The starting design is a nanobody set against UPF0178 protein SSP2038 from Staphylococcus saprophyticus subsp. saprophyticus. It lies across a target strand, reaching a helix and several loops nearby. All structures and effects on binding described here come from computation rather than measurement, and may be mistaken.

Target: MTQVIIDGDACPVTNSIIELTKGTGIFVTVVRSFSHFSTVIQPEHVNIIYVDDGPDAVDYRIVKLVHSDDLVVTQDYGLASLLLNKAKIVMHHKGFIYNQENINTLLEQRHASAQFRKSGGRTKGPAAFTEEDVSKFESIFSNLIHKYFLETED

Starting nanobody: QVQLQESGGGLVQPGGSLRLSCAASGLISSDNQMSWYRQAPGKERELVATTLSGGDFTQYADSVKGRFTISRDNAKNTVSLQMNSLKPEDTAVYYCNLLELSRGYLDKYWGQGTQVTVSS

Here is the predicted structure of the unmutated complex.
């Protein structure tokens, strides 16, 4: 059995994942802090797990939940680094897959940007998440789940 | 195998109170989340209240804040919903839900529901 785990406090593609997994036998587990509590009803294949608002509480819960056949969606490079040897796929909501080759570069860029801001410099904020970004994620995610998670049908 | 049993439903007048209880049978891990849901006739099921295994963290739907209180007794593996100032719109079947993390696996359990009717 395969699940998709979502780092849910700031994920802009949660609804896309839920829709693309409906009826496939894949479960979706959304982990979010209590500050993001919502009464919105989700389909039967979706579980919402709440954690307290403490730092890294979401990350610790995801590490506890993850199995080697799972796909994890997170924008947190530190969490992604921890999960590379624990999950089958670790994916960013922009549609790219984390791996050993790119993770160090991403962490170095984050560190360099933080150090630049400490010295009084300015860095460009994240670009707005567009409909094109959603379509890109959906295309890549859909191909991944068919290739790696639904091939048990054959 | 965990089984959930709700109790405490019934007929009450507007402005009245009821206390629902949900008992979990079987072995459950200390790492769990318990919730109350409700479903009125002809409407979709909605989340009413959630609490974590420690009982210190609770959240409520806006429609019940200030009137309902979720609490749990971990020694008895029960969760309760104290419902005060009941209104006709609170009429529904109330369901207990358990999400349990056991050895890294997530299990979901539902009770069979208990009817709450608020009518004069």

Residues are numbered sequentially along each chain, not by an antibody scheme. In the binder's CDR1, Asp31 forms salt bridges with target Arg61 and Lys64 on the helix, while Gln33 hydrogen-bonds to the strand backbone at target Ile48 and Tyr50. CDR2 gathers around target Phe34, and framework Tyr37 and Leu47 rest on the loop that follows it. CDR3 spans the strand and the end of the helix.

Every mutation is in the binder. Each design is made from and compared with the parent, the best design so far, and mutations carry forward only when a design becomes the parent.

Q: What does Phe57→Tyr in CDR2 do?

A: Predicted binding is essentially unchanged. Either ring lies against target Phe34 and Asp52, and the added hydroxyl finds no evident partner.

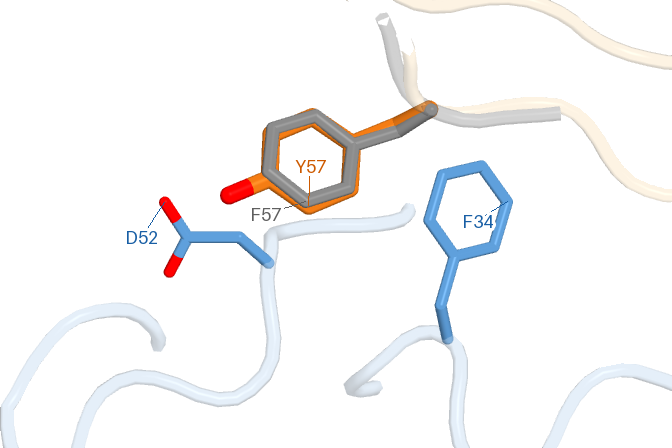
Phe57→Tyr beside target Phe34 and Asp52, with the old side chain gray, the new one orange and target residues blue. Throughout, dashed lines are the polar contacts of just the one model drawn; the text counts only contacts that most of the models share.

Q: How does Lys108→Leu in CDR3 fare?

A: Predicted affinity falls sharply. The lysine hydrogen-bonds to target Asn47 and the backbone of Glu44 and Val46. A leucine side chain cannot do this, which may be why the nanobody can no longer be placed reliably.

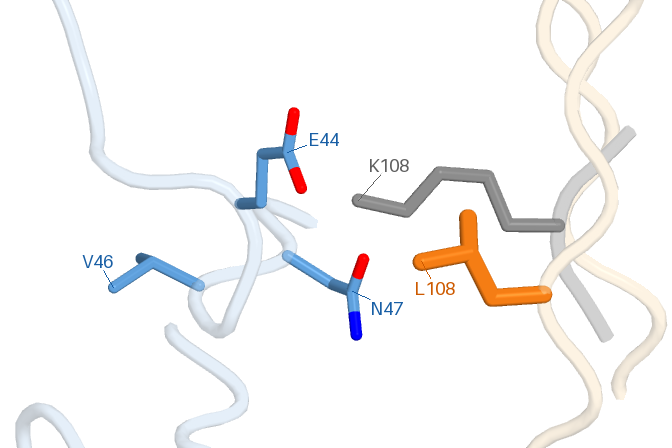
Lys108→Leu with target Glu44, Val46 and Asn47.

Q: What follows from Leu106→Val in CDR3?

A: Predicted binding is improved, and this design becomes the parent. Leucine touches target Asn47 and Ile49, whereas valine keeps only Asn47. Binder Leu99 and Leu101 now reach Ile49, although Leu101 leaves target Lys64 and binder Gly104 loses its hydrogen bond to target His67. The shorter side chain may let CDR3 settle onto the strand.

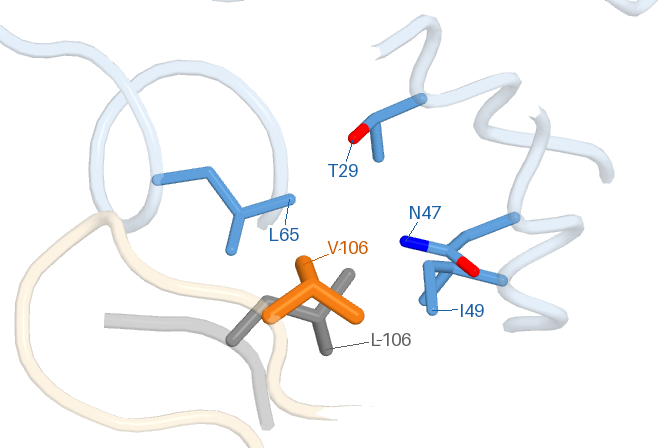
Leu106→Val among target Thr29, Asn47, Ile49 and Leu65.

Q: What happens with Lys108→Asp?

A: Predicted binding is greatly reduced, and no dependable binding arrangement emerges. Short, negative aspartate cannot replace lysine's hydrogen bonds to the target backbone, and target Glu44 may repel it.

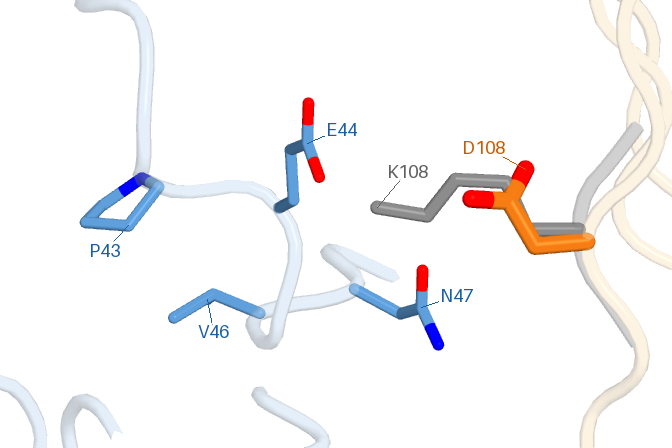
Lys108→Asp near target Glu44, Val46 and Asn47.

Q: What about Asp31→Asn, Thr50→Ile and Leu99→Val, one in each CDR?

A: Predicted affinity falls. Neutral Asn31 gives up the salt bridges to target Arg61 and Lys64, and Val99 only grazes target Ile49, where leucine lay against both it and Asn47. These losses may outweigh the closer fit of Ile50 to target Phe37 and Tyr50, but the mutations cannot be judged separately.

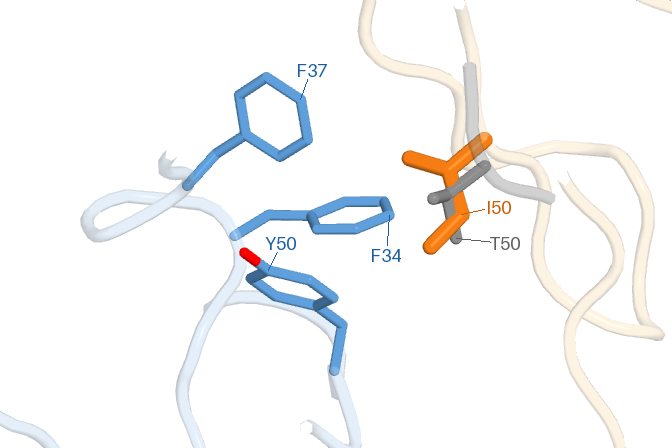
Thr50→Ile with target Phe34, Phe37 and Tyr50.

Q: How does Gln59→Leu in CDR2 combine with Arg103→Thr and Lys108→Arg in CDR3?

A: Together they reduce predicted binding. Leu59 adds contact with target Tyr50, position 103 stays marginal, and Arg108 retains lysine's hydrogen bonds. However, binder Tyr37, Leu47 and Leu52 come away from target Ile41, Thr39 and Tyr50, respectively. That loosening may explain the result, without singling out a mutation.

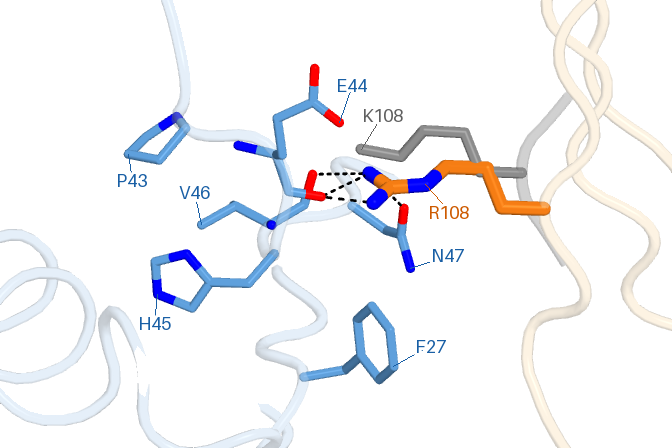
Lys108→Arg alongside target Glu44, Val46 and Asn47.

Q: What is the effect of Gln59→Met?

A: Predicted binding is reduced. Methionine touches target Phe34 and Phe37 just as glutamine does. Elsewhere, binder Leu99 leaves target Asn47 and binder Lys108 gains a salt bridge to target Glu44. The contacts give no clear explanation, though glutamine's polar tip may matter.

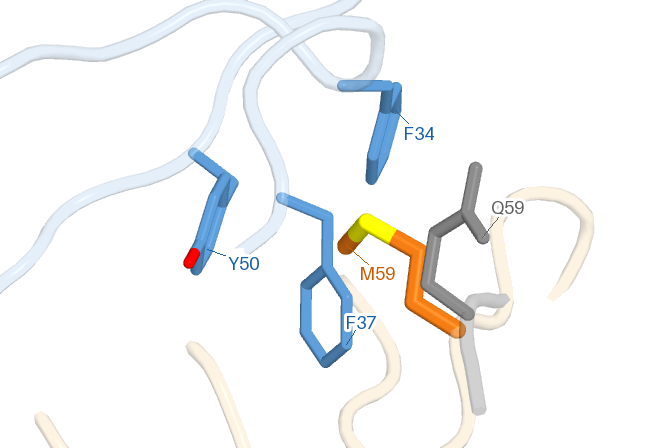
Gln59→Met beside target Phe34, Phe37 and Tyr50.

Q: What comes of Leu52→Trp in CDR2 with Leu101→Pro and Gly104→Asn in CDR3?

A: Predicted affinity falls steeply, and the nanobody's position becomes uncertain. In the parent, Leu52 nestles among target Phe34, Tyr50 and Val51, Leu101 meets target Ile49, and the Gly104 backbone bonds to target Gln3. Tryptophan may be too bulky, and adding proline or removing glycine could distort CDR3. Any of these could be responsible.

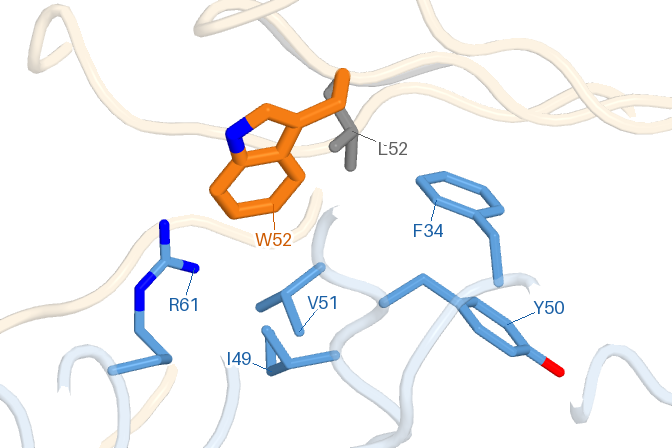
Leu52→Trp among target Phe34, Tyr50 and Val51.

Q: How does Phe57→Tyr behave now that the parent carries Val106?

A: Predicted affinity holds about level. Tyrosine keeps target Phe34 but loses Asp52, while binder Lys108 picks up a salt bridge to target Glu44. The hydroxyl again offers no apparent benefit.

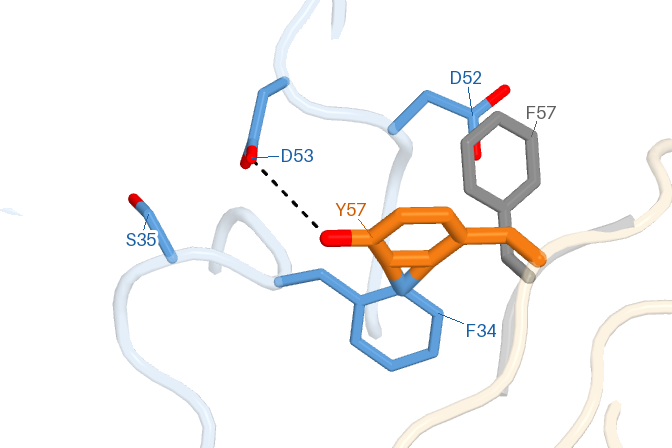
Phe57→Tyr with target Phe34, Ser35, Asp52 and Asp53.

Q: What do Arg103→Ile, Tyr105→His and Val106→Thr do in CDR3?

A: They leave predicted binding about the same. Ile103 takes up contact with target His67 as position 105 lets it go, possibly an even trade. Threonine, similar in shape to valine, still rests on target Asn47, though binder Leu99 slips off target Ile49.

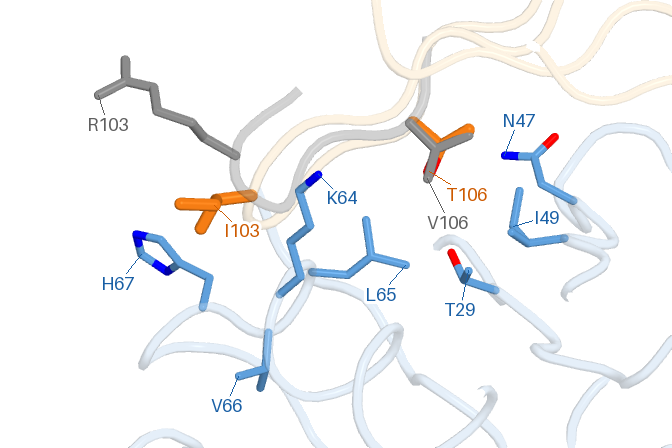
Val106→Thr and Arg103→Ile with target Asn47, Ile49, Lys64 and His67.

Q: What about Leu101→Tyr in CDR3?

A: Predicted affinity rises, making this the new parent. Tyrosine keeps leucine's contact with target Ile49 and extends to Arg61. Binder Asp31 also closes in on Arg61, while binder Leu99 loses Ile49. The larger ring plausibly bridges strand and helix, offering a flat surface that suits arginine.

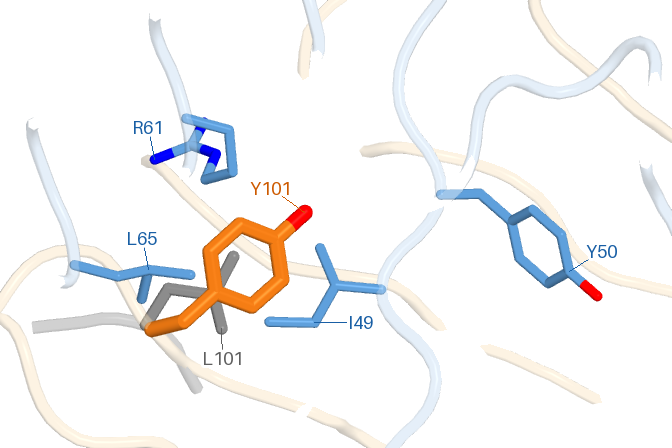
Leu101→Tyr among target Ile49, Tyr50, Arg61 and Leu65.

Q: What does Lys108→Arg do on its own?

A: Predicted binding is effectively unchanged. Arginine keeps the hydrogen bonds to target Asn47 and the Val46 backbone but drops lysine's links to Glu44. Either long, positive hydrogen-bond donor seems to serve.

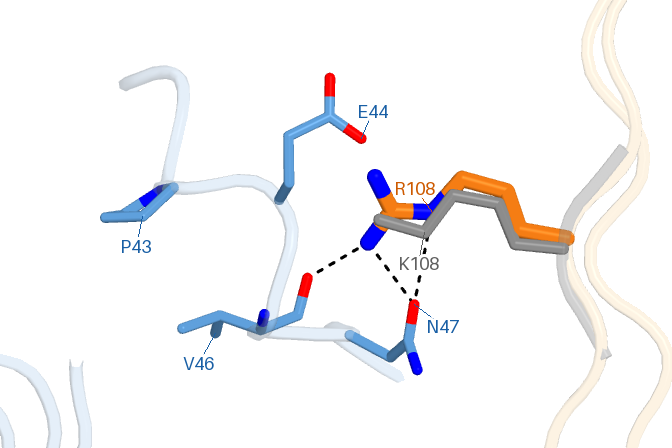
Lys108→Arg near target Pro43, Glu44, Val46 and Asn47.

Q: How do Tyr101→Arg, Arg103→Lys and Tyr105→Arg fare together?

A: There is a large fall in predicted affinity. Arg101 still touches target Ile49 and Arg61, but puts a positive charge beside the latter, and binder Asp31 loses its close fit there. Lys103 remains peripheral, and Arg105 trades target His67 for Met1. Repulsion from Arg61 is a likely cause, though this design does not isolate it.

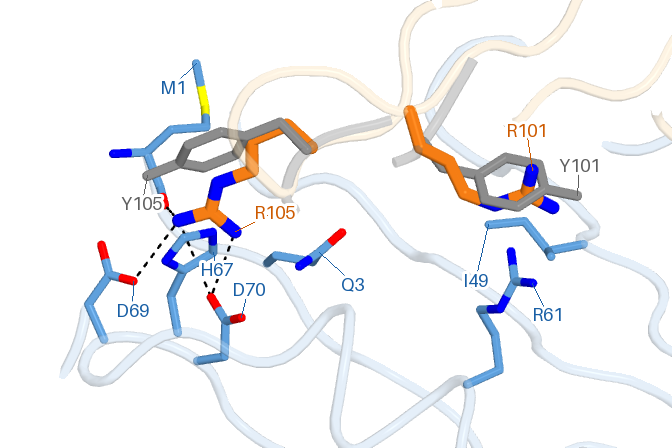
Tyr101→Arg and Tyr105→Arg with target Met1, Ile49, Arg61 and His67.

Q: What happens with Val106→Lys?

A: Predicted binding is much reduced. In this parent, valine sits on target Asn47 and Ile49. Lysine finds no lasting contact, the nanobody shifts, and binder Asp31 lies less snugly on target Arg61. A long, charged side chain probably fits poorly on this partly nonpolar patch.

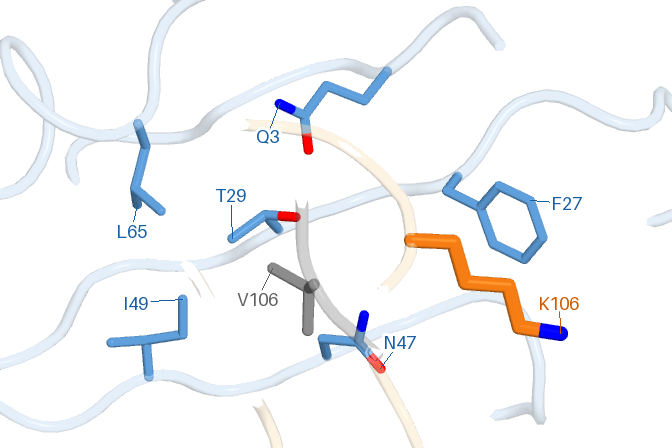
Val106→Lys near target Thr29, Asn47, Ile49 and Leu65.

Q: What is the effect of Phe57→Met?

A: Predicted binding is improved, so Met57 joins the parent. Methionine touches target Phe34 and Asp52 as the ring did, and binder Thr50 gains contact with Phe34. A flexible chain may let CDR2 close around Phe34 better than either aromatic ring does.

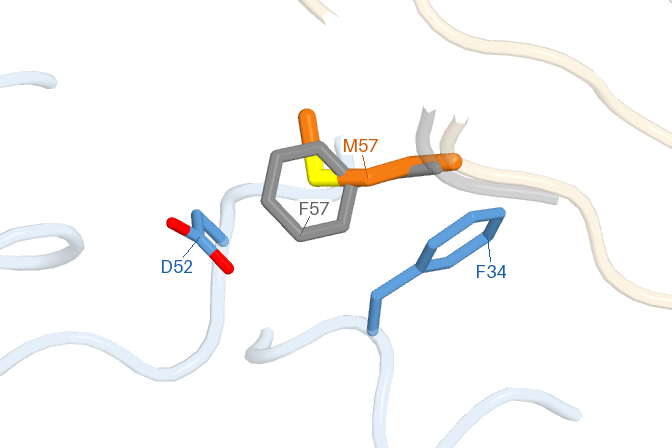
Phe57→Met beside target Phe34 and Asp52.

Q: What follows from Thr50→Asn in CDR2?

A: Predicted affinity falls. Threonine lies against target Phe34 and Phe37, whereas asparagine only brushes Phe37 and Tyr50, and binder Leu52 loses target Val51. The more polar amide, lacking threonine's methyl group, seems a poorer match for these rings.

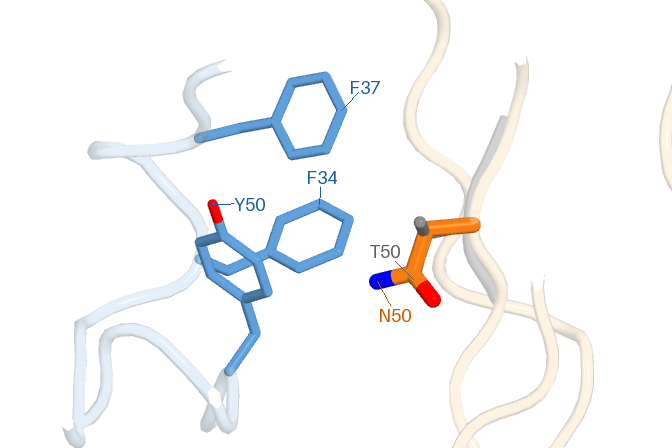
Thr50→Asn with target Phe34, Phe37 and Tyr50.

Q: What comes of Thr58→Ser in CDR2 with Tyr105→Val and Lys108→Arg in CDR3?

A: Predicted affinity rises, and all three mutations are kept. Position 58 hardly meets target Phe34 before or after. Val105 gives up tyrosine's contacts with target Met1, and Arg108 keeps target Asn47 but not Glu44. The gains lie elsewhere: binder Arg103 hydrogen-bonds to the backbone of target Val66, and binder Gly104 pairs backbone to backbone with target Leu65. CDR3 may be sitting better at the helix end, but no single mutation can take the credit.

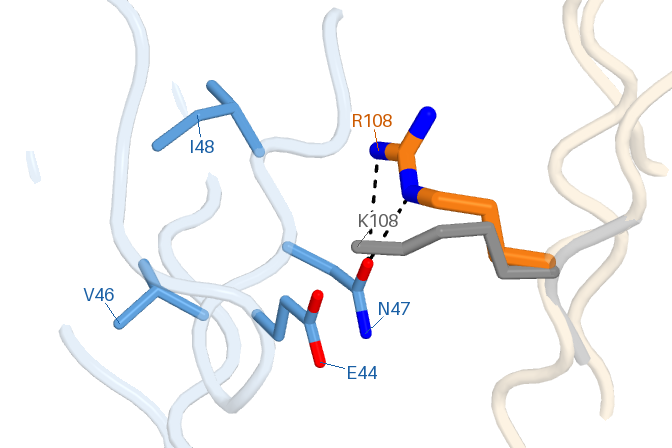
Lys108→Arg with target Glu44, Val46, Asn47 and Ile48.

This last design is the best overall, carrying Phe57→Met, Thr58→Ser, Leu101→Tyr, Tyr105→Val, Leu106→Val and Lys108→Arg. Its predicted binding is greatly improved over the start, and its interface is modelled with confidence.

Final nanobody: QVQLQESGGGLVQPGGSLRLSCAASGLISSDNQMSWYRQAPGKERELVATTLSGGDMSQYADSVKGRFTISRDNAKNTVSLQMNSLKPEDTAVYYCNLLEYSRGVVDRYWGQGTQVTVSS

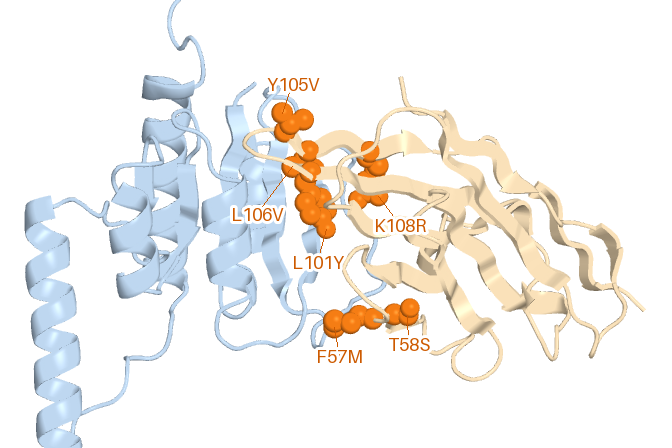
The final complex, with the target pale blue, the binder pale orange and side chains that differ from the start as orange spheres.

Along the target's strand and helix, the predictions favor a compact side chain such as valine at binder position 106, tyrosine at 101 spanning target Ile49 and Arg61, and lysine or arginine at 108 bonding to target Asn47. The best design also retains the salt bridges of binder Asp31 and the hydrogen bonds of binder Gln33, though neither residue is tested alone.

Around target Phe34 and Phe37, the predictions favor flexible methionine at binder position 57, threonine at 50 and glutamine at 59, whose side chain ends up bonding to the Phe34 backbone, with leucine retained at 52. They argue against leucine or aspartate at 108, lysine at 106, asparagine at 50 and methionine at 59. More tentatively, since the evidence comes from combined mutations, they disfavor great bulk at 52, proline at 101 and positive charge next to target Arg61.